# Fitting a nanobody to a mycobacterial lipoprotein

How do you grip a surface made mostly of loops, where greasy side chains lie among hydroxyl groups, charges and exposed backbone? A binder must cover the greasy parts without leaving buried polar groups unpaired. That is the problem posed by this site on an LppP/LprE family lipoprotein from Mycobacteriaceae.

Target: MSEVDVAVAGLERLREDLEWRVSEAGGPTVAGVSWAHAIVPEGTVSTPDHVLLFCDGRFVGTATAEPRPYTRVVAASGDTVTVEYRWIVGDEPLAAPAGSGKVRYQVTADGVTPLNPPPWSETELS

Starting nanobody: DVQLVESGGGLVQPGGSLRLSCAASESPISGYDMAWYRQGPGEQRELVAVIDIFGFTRYADSVKGRFTISRDNAKNMVYLLMSNLRPEDTAVYYCNRGTNEPWGQGTQVTVSS

Backbone model:
């Protein structure tokens, strides 16, 4: 069982019968940083996802404490992973959110540090 | 194609409650996220609440704690229970499936002050 599989299995589930599964993974960077994107396979685009972050093969945390919908890793370089988040702004379809923003995460052996504030606004649903 | 018909709107005093219904036909709602939107006078239509295929709910900050979205897949129905209504909740309310479906006529909610 890989370190990634162990970390994913350790995530709190949205519901007891909904297992997390890795949909995509990347790295390691030259700084030893890697990532895994976990989804619920039966979900829709608006089902919350997790991004797991690793330093030298060790799980050090998730990008956000709670999972979020419309989550995508868009870059990983050095000690930093960049995650794009989207959100509904108006009356666009739920599958095509118009809001978009990125958070850069510094990933070290000590954990995960966001380098900029959350981009989603007061119009985001919660 | 799905057909969605909203009902249950009306005139209500501030602090009152209403229950909106969305009746779907021609296609099931199971397997789709469902949502309520609203459009106030002179305003853009805005997303109010979502209920996903698993039954998890999310709300706009302006209505959280006052509105409750629910679904009954067997009856092909979606509901919006609105409590503690305020004048700013005055709008035409629409339901929609999250897949770019045509808008229905909506149902008018008027909260008189």
């Amino acid at each position: 069982m890989s370190e990634v599989d162990v970390a994913v299995a350790g995530l709190e589930r949205l519901r007891e019968d909904l297992e997390w599964r890795v949909s995509e993974a990347g790295g390691p960077t030259v700084a030893g940083v890697s990532w895994a994107h976990a989804i619920v396979p039966e979900g829709t685009v608006s089902t919350p996802d997790h991004v797991l972050l690793f330093c030298d093969g060790r799980f050090v945390g998730t990008a956000t404490a709670e999972p979020r919908p419309y989550t995508r890793v868009v870059a990983a370089s050095g000690d930093t992973v960049t995650v794009e988040y989207r959100w509904i702004v108006g009356d666009e379809p739920l599958a095509a959110p118009a809001g978009s923003g990125k958070v850069r995460y510094q990933v070290t052996a000590d954990g995960v540090t966001p380098l900029n504030p959350p981009p989603w606004s007061e119009t985001e649903l919660s | 194609d799905v057909q969605l018909v909203e009902s249950g709107g009306g005139l209500v005093q501030p602090g009152g409650s209403l229950r909106l219904s969305c009746a779907a036909s021609e296609s099931p709602i199971s397997g789709y996220d469902m949502a309520w939107y609203r459009q106030g006078p002179g305003e853009q239509r805005e997303l109010v609440a979502v209920i996903d295929i698993f039954g998890f709910t999310r709300y706009a900050d302006s209505v959280k704690g006052r509105f409750t979205i629910s679904r009954d897949n067997a009856k092909n129905m979606v509901y919006l229970l609105m409590s503690n209504l305020r004048p700013e909740d005055t709008a035409v309310y629409y339901c929609n499936r999250g897949t770019n479906e045509p808008w229905g006529q909506g149902t008018q909610v008027t909260v008189s002050s």

All structures and effects here are computed by comparing predicted interfaces, and none is measured. Each mutant is made from, and compared with, the parent sequence, meaning the best design so far. Numbering is sequential along each chain and follows no antibody scheme.

## D33E/G98W

Problem: Binder D33, in CDR1, hydrogen-bonds to target T44 and S46, while G98, in CDR3, grazes target P93, L94 and A95. True or false: D33E/G98W and the parent sequence are predicted to bind about equally.

Solution: False; the mutant is predicted to bind worse. W98 packs on target L94 and A95 and bonds to L94's backbone, but E33 and binder I53 no longer touch target T44. That loss may outweigh the gain, though either mutation could be responsible.

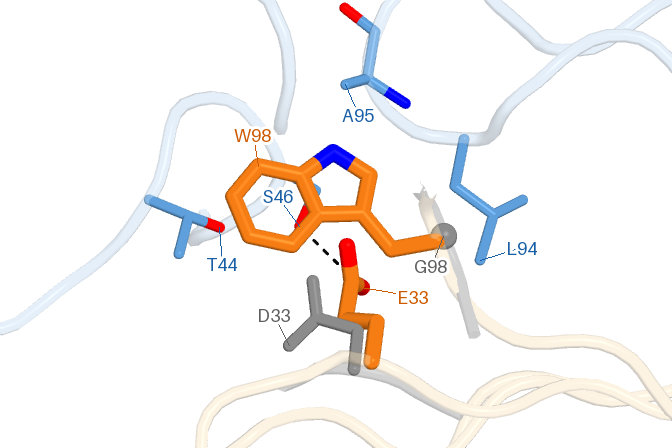
D33E/G98W near target T44, S46, L94 and A95, with old side chains gray, new ones orange and target residues blue. In every panel, a dashed line is a polar contact in that particular model; only those that persist from model to model count as bonds in the text.

## V50P/Y59R

Problem: In CDR2, binder V50 packs on target L94 and L125, and Y59 shares a backbone hydrogen bond with target S126. Where does V50P/Y59R land relative to the parent sequence?

Solution: Below it, in the prediction. Both positions keep their contacts, but binder K64 loses its hydrogen bonds to target S126. Proline, which is rigid and lacks a backbone NH, may disturb the strand, although its effect is not isolated.

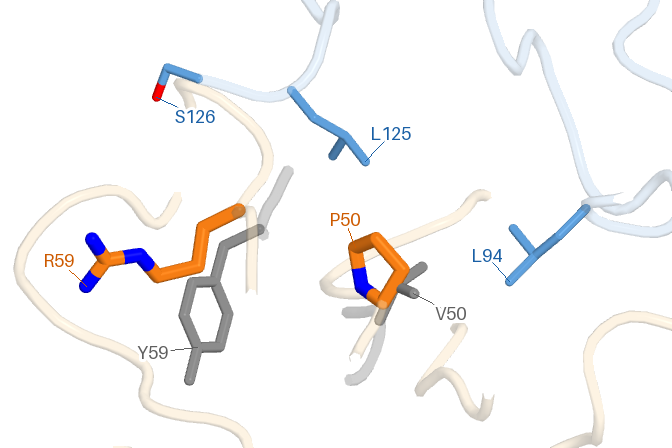
V50P/Y59R beside target L94, L125 and S126.

## R58N

Problem: Binder R58, in CDR2, touches target P69, L125 and S126 and forms a salt bridge with E124, while lying near the target's like-charged R68. Does predicted binding get worse or better with R58N?

Solution: Better, most likely, and this mutant becomes the parent sequence. N58 touches only target P69, and several contacts with the target's C-terminal tail disappear. Binder L47 gains a backbone hydrogen bond to target G90, while binder D52 and F56 add packing on target S46 and L18, respectively. Removing a long, charged side chain may relieve repulsion and let the binder settle.

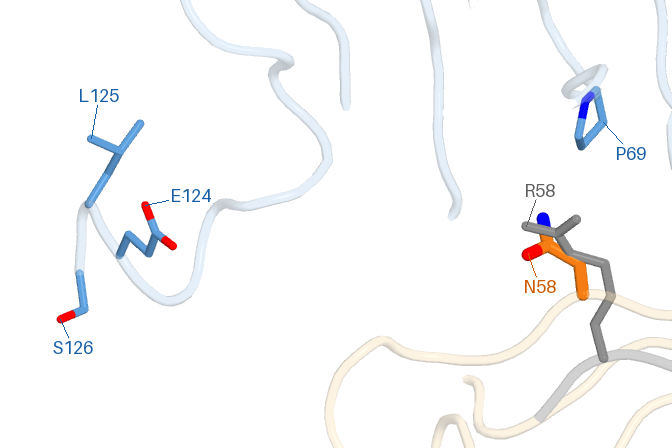
R58N with target P69, E124, L125 and S126.

## F54L/N100L

Problem: Binder F54, in CDR2, packs on target L18, V40, E42 and G43 and makes a backbone hydrogen bond with R15. N100, in CDR3, touches target P93. If we swap in F54L/N100L, does the modelled binder hold on any differently?

Solution: Yes, its predicted hold is far weaker. L54 misses target L18 and V40. L100 spreads over target D91, E92 and P93, while binder R45 loses its salt bridge to D91. Poorer hydrophobic filling and grease beside acidic residues could both contribute.

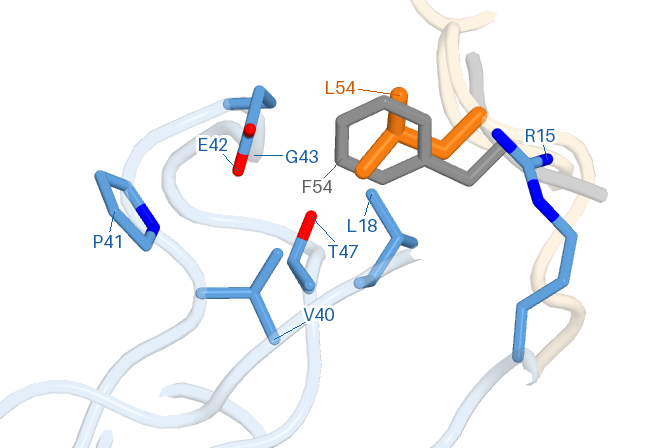
F54L among target R15, L18, V40, E42 and G43.

## N58L

Problem: Binder N58 rests on target P69. True or false: N58L leaves predicted binding about the same.

Solution: False; it is predicted to bind worse. Leucine adds a contact with target L125, but binder F56 leaves target R15 and L18. Reaching the tail may shift CDR2 away from better packing.

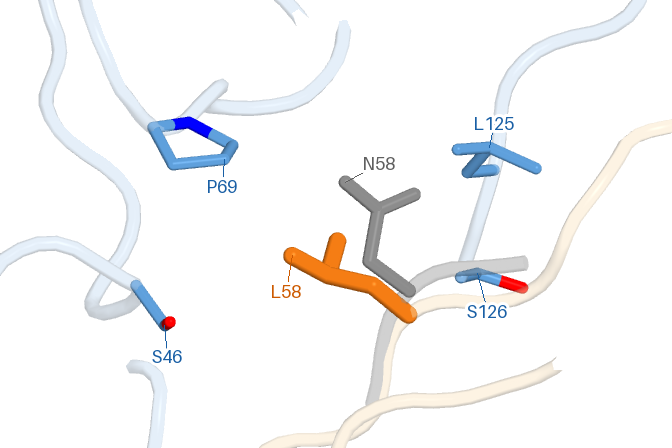
N58L near target S46, P69, L125 and S126.

## D33E

Problem: Binder D33 bonds to both target T44 and S46. Where does D33E, on its own, land against the parent sequence?

Solution: Far below it, with no reliable bound arrangement predicted. The charge is unchanged, so the extra methylene probably spoils the fit to the two hydroxyl-bearing residues.

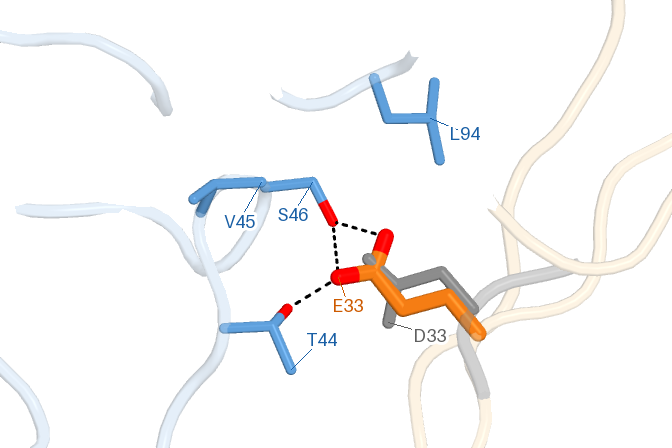
D33E beside target T44, V45, S46 and L94.

## T57R/N58M

Problem: In CDR2, binder T57 makes no lasting target contact, and N58 touches target P69. Is predicted binding worse or better with T57R/N58M?

Solution: Worse, most likely. R57 finds no partner. M58 reaches target S46, P69 and L125, and other tail contacts return, but binder F56 again leaves target R15 and L18. The resemblance to N58L suggests a similar trade, though T57R may contribute.

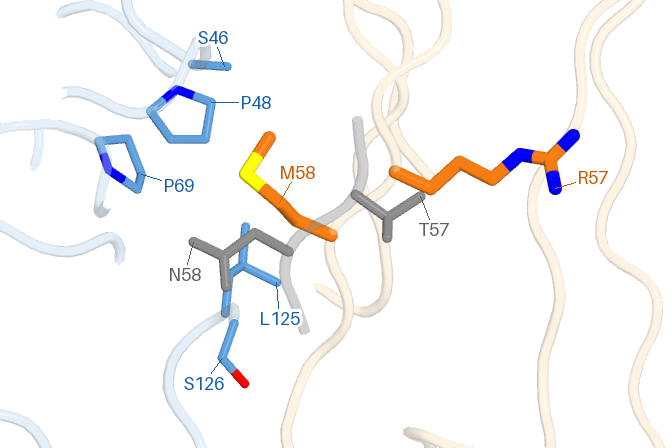
T57R/N58M with target S46, P48, P69, L125 and S126.

## F54Y/F56I

Problem: Binder F54 sits against target L18, V40, E42 and G43, and its CDR2 neighbor F56 covers target L14, R15, L18 and P48. Does swapping in F54Y/F56I change the predicted hold?

Solution: Yes, it is expected to be far weaker, and the complex cannot be modelled with confidence. Tyrosine's hydroxyl may not fit, or isoleucine may cover too little; this pair alone cannot tell us.

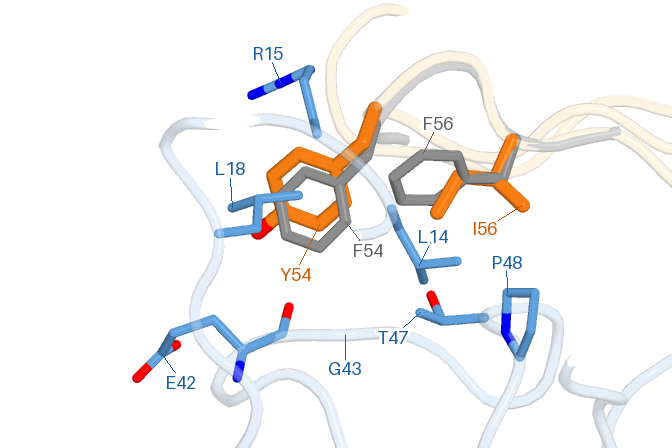
F54Y/F56I laid onto the parent's pose, with target L14, R15, L18, E42, G43 and P48.

## V50A

Problem: Binder V50 packs on target L94. True or false: V50A and the parent sequence have about equal predicted binding.

Solution: False; the mutant is predicted to bind far worse. Alanine makes no lasting target contact. Removing two methyl groups probably leaves a gap beside the leucine.

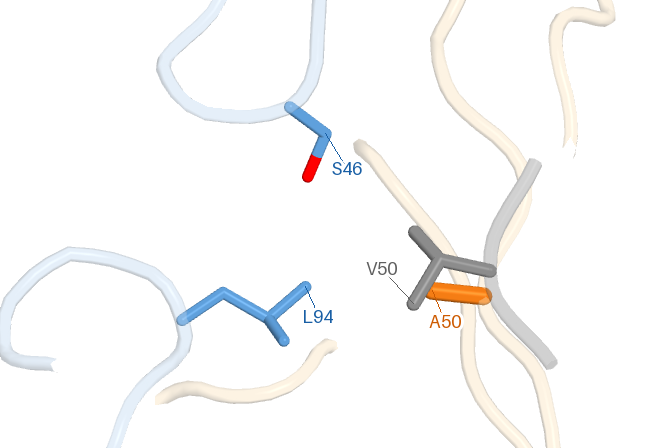
V50A near target S46 and L94.

## R97T/G98I

Problem: In CDR3, binder R97 brushes target L94, and G98 now shares a backbone hydrogen bond with it. Where does R97T/G98I land?

Solution: Far below the parent sequence, with no dependable complex predicted. A branched side chain replacing glycine could obstruct the backbone pairing, but losing arginine may also matter.

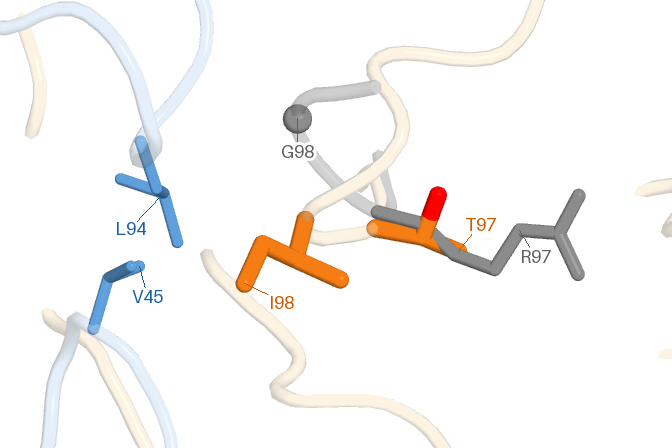
R97T/G98I beside target V45 and L94.

## D52S

Problem: Binder D52, in CDR2, packs on target S46 and hydrogen-bonds to target T47. Does D52S make predicted binding worse or better?

Solution: Much worse, most likely. Serine only skims S46 and loses the bond to T47. It is probably too short to stand in for the carboxylate.

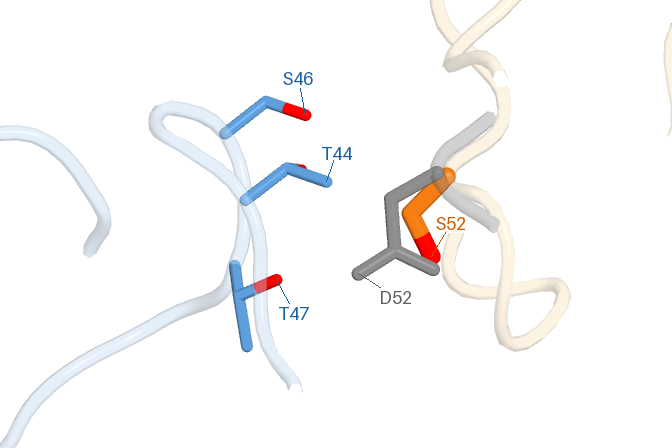
D52S with target T44, S46 and T47.

## I53M/R97K

Problem: Binder I53, in CDR2, packs on target T44, and R97 lightly touches target L94. With I53M/R97K swapped in, does the modelled grip change?

Solution: Yes, it is predicted to weaken greatly. Both new residues keep those contacts, yet binder F56 loses target R15 and L18. The contacts do not explain so large a drop or single out either mutation.

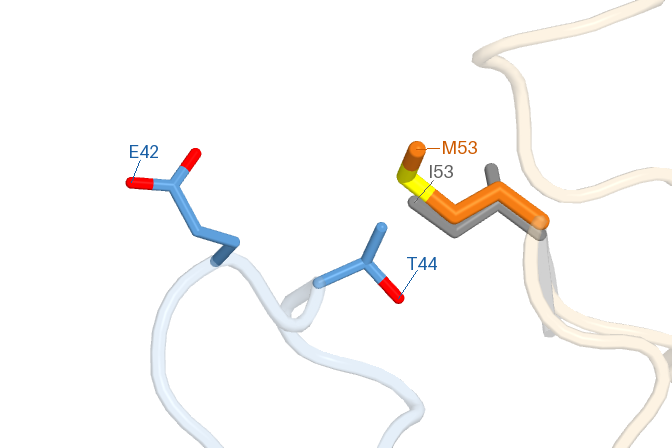
I53M near target E42 and T44.

## F54Q/R97Y

Problem: Binder F54's ring reaches target L18 and V40, while R97 lies at the edge of target L94. True or false: F54Q/R97Y binds about as well as the parent sequence in the prediction.

Solution: False; predicted binding is worse. Q54 adds hydrogen bonds to target R15 and the backbone of E42 but gives up L18, V40 and G43. Y97 makes no stable contact. The polar bonds may not repay the lost packing, though R97Y could share the blame.

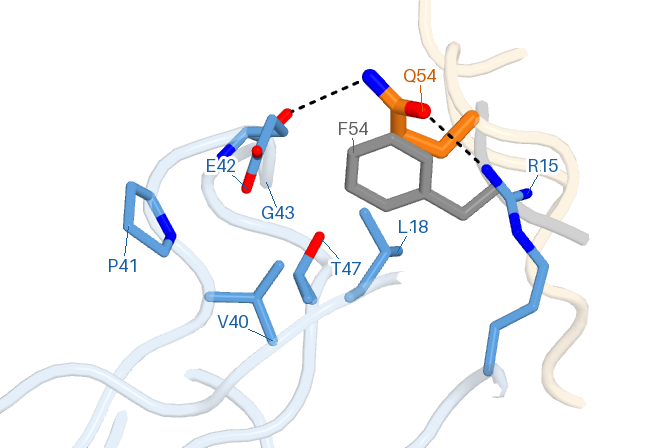
F54Q among target R15, L18, V40, E42 and G43.

## N58W

Problem: Binder N58 contacts only target P69. Where does N58W land relative to the parent sequence?

Solution: Far below it, as modelled. Tryptophan still touches only P69, and binder D52 loses its packing on target S46. Contacts say little about the size of the drop, but asparagine outranking arginine, leucine, methionine and tryptophan suggests that a compact, neutral, polar residue suits this spot.

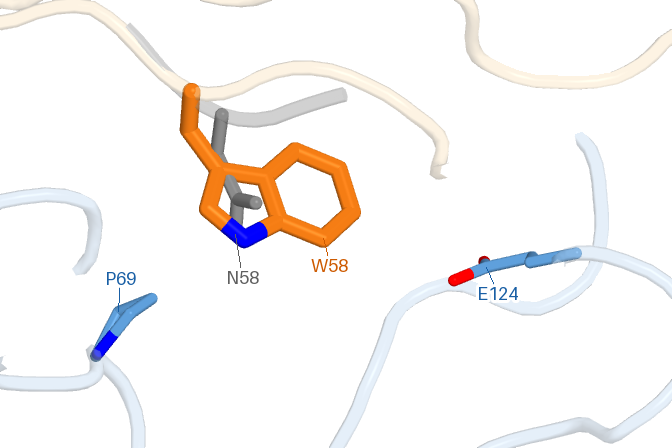
N58W beside target P69 and E124.

## G98T

Problem: Binder G98 pairs with the backbone of target L94. Is predicted binding worse or better with G98T?

Solution: Far worse, most likely, and no convincing bound pose emerges. Threonine, like isoleucine, branches next to the backbone. Tryptophan does not, and it made the L94 bond in an earlier background, so branching may be more disruptive here than size alone.

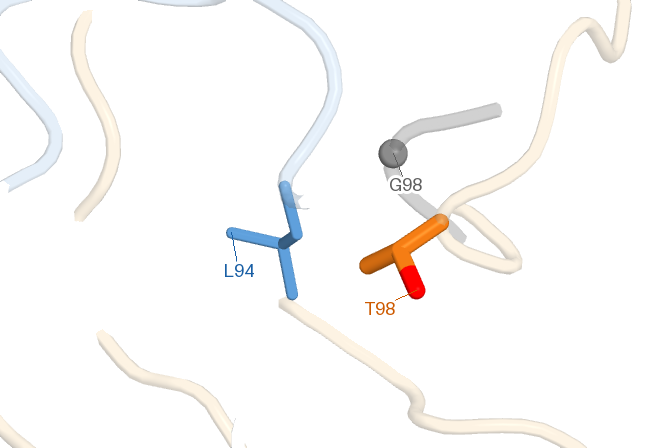
G98T next to target L94.

## F56L

Problem: Binder F56 packs on target L14, R15, L18 and P48. If we swap in F56L, does the predicted hold differ?

Solution: Not really; it is about the same, and the parent sequence stays. Leucine keeps only L14, which suggests that the ring's wider coverage is dispensable.

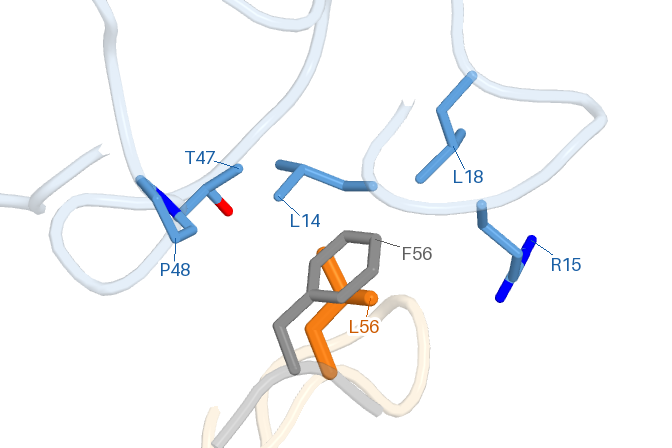
F56L with target L14, R15, L18, T47 and P48.

## F56I

Problem: Binder F56 again starts against target L14, R15, L18 and P48. True or false: F56I alone leaves predicted binding about equal.

Solution: False; it is predicted to bind better and becomes the parent sequence. Isoleucine keeps L14, L18 and P48, so its shape may suit this greasy patch better than leucine's or the ring's. Binder D52 loses its packing on target S46, evidently a tolerable loss. The result also points to F54Y as the likely trouble in F54Y/F56I.

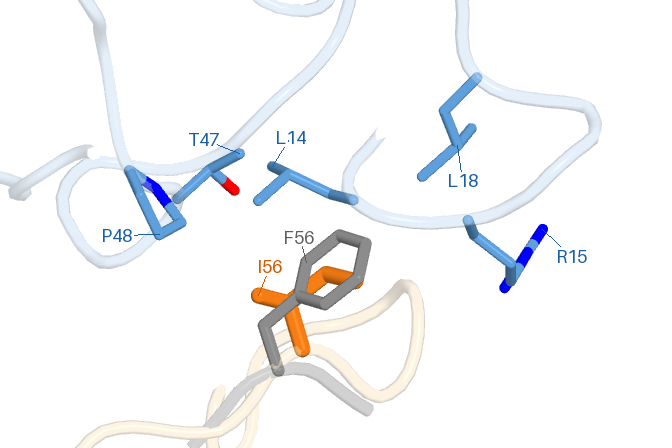
F56I with target L14, R15, L18, T47 and P48.

## M34F/Y59P

Problem: Neither binder M34, in CDR1, nor Y59, in CDR2, now makes a lasting target contact. Where does M34F/Y59P land against the parent sequence?

Solution: Above it in the prediction, so both mutations are kept. Neither new residue holds a contact with the target, leaving the gain unexplained at the interface. Phenylalanine might fill the binder's core, or proline stiffen its backbone, but their effects cannot be separated.

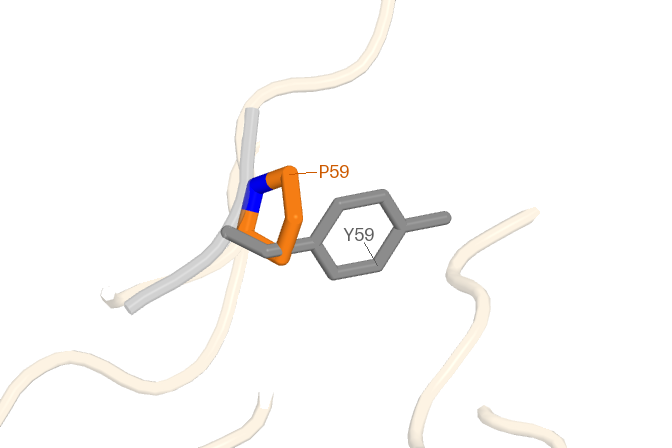
Y59P, with no target residue close enough to be drawn.

## What the target wants

The best design carries M34F/F56I/R58N/Y59P. It is predicted to bind far better than the starting nanobody, with a confidently modelled interface.

Final sequence: DVQLVESGGGLVQPGGSLRLSCAASESPISGYDFAWYRQGPGEQRELVAVIDIFGITNPADSVKGRFTISRDNAKNMVYLLMSNLRPEDTAVYYCNRGTNEPWGQGTQVTVSS

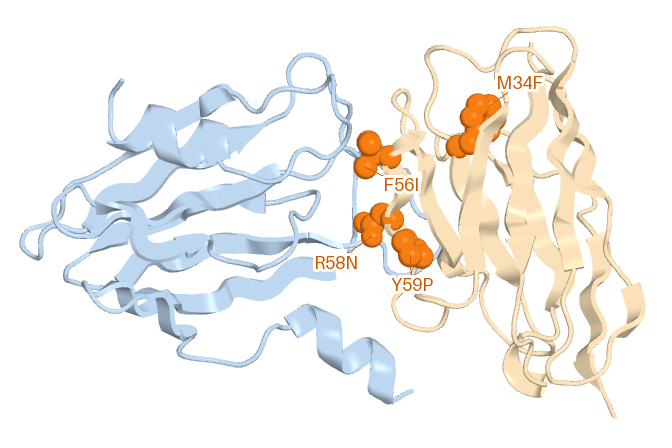
The final complex, with the target pale blue, the binder pale orange and side chains that differ from the start as orange spheres.

The predictions favor well-fitted hydrophobic side chains on the binder: phenylalanine at 54 against target L18 and V40, isoleucine at 56 against target L14 and P48, and valine at 50 against target L94. They favor aspartates at binder 33 and 52, bonding to target T44, S46 and T47, along with asparagine at 58 beside target P69 and glycine at 98 for backbone pairing with target L94.

Binder I53 covers target T44 and is best left alone, as is R97, although neither was varied singly. Framework residues, never mutated here, complete the modelled interface: binder Y37, R45 and W103 surround target D91, and binder L47 meets target I88 and G90. Binder F34 and P59 are favored as a pair.

The predictions argue against lengthening binder 33, shrinking 50 or 52, branching at 98, and placing arginine or large hydrophobic residues at 58. Extra contacts with the target's C-terminal tail do not appear worth chasing, since the favored designs do without them.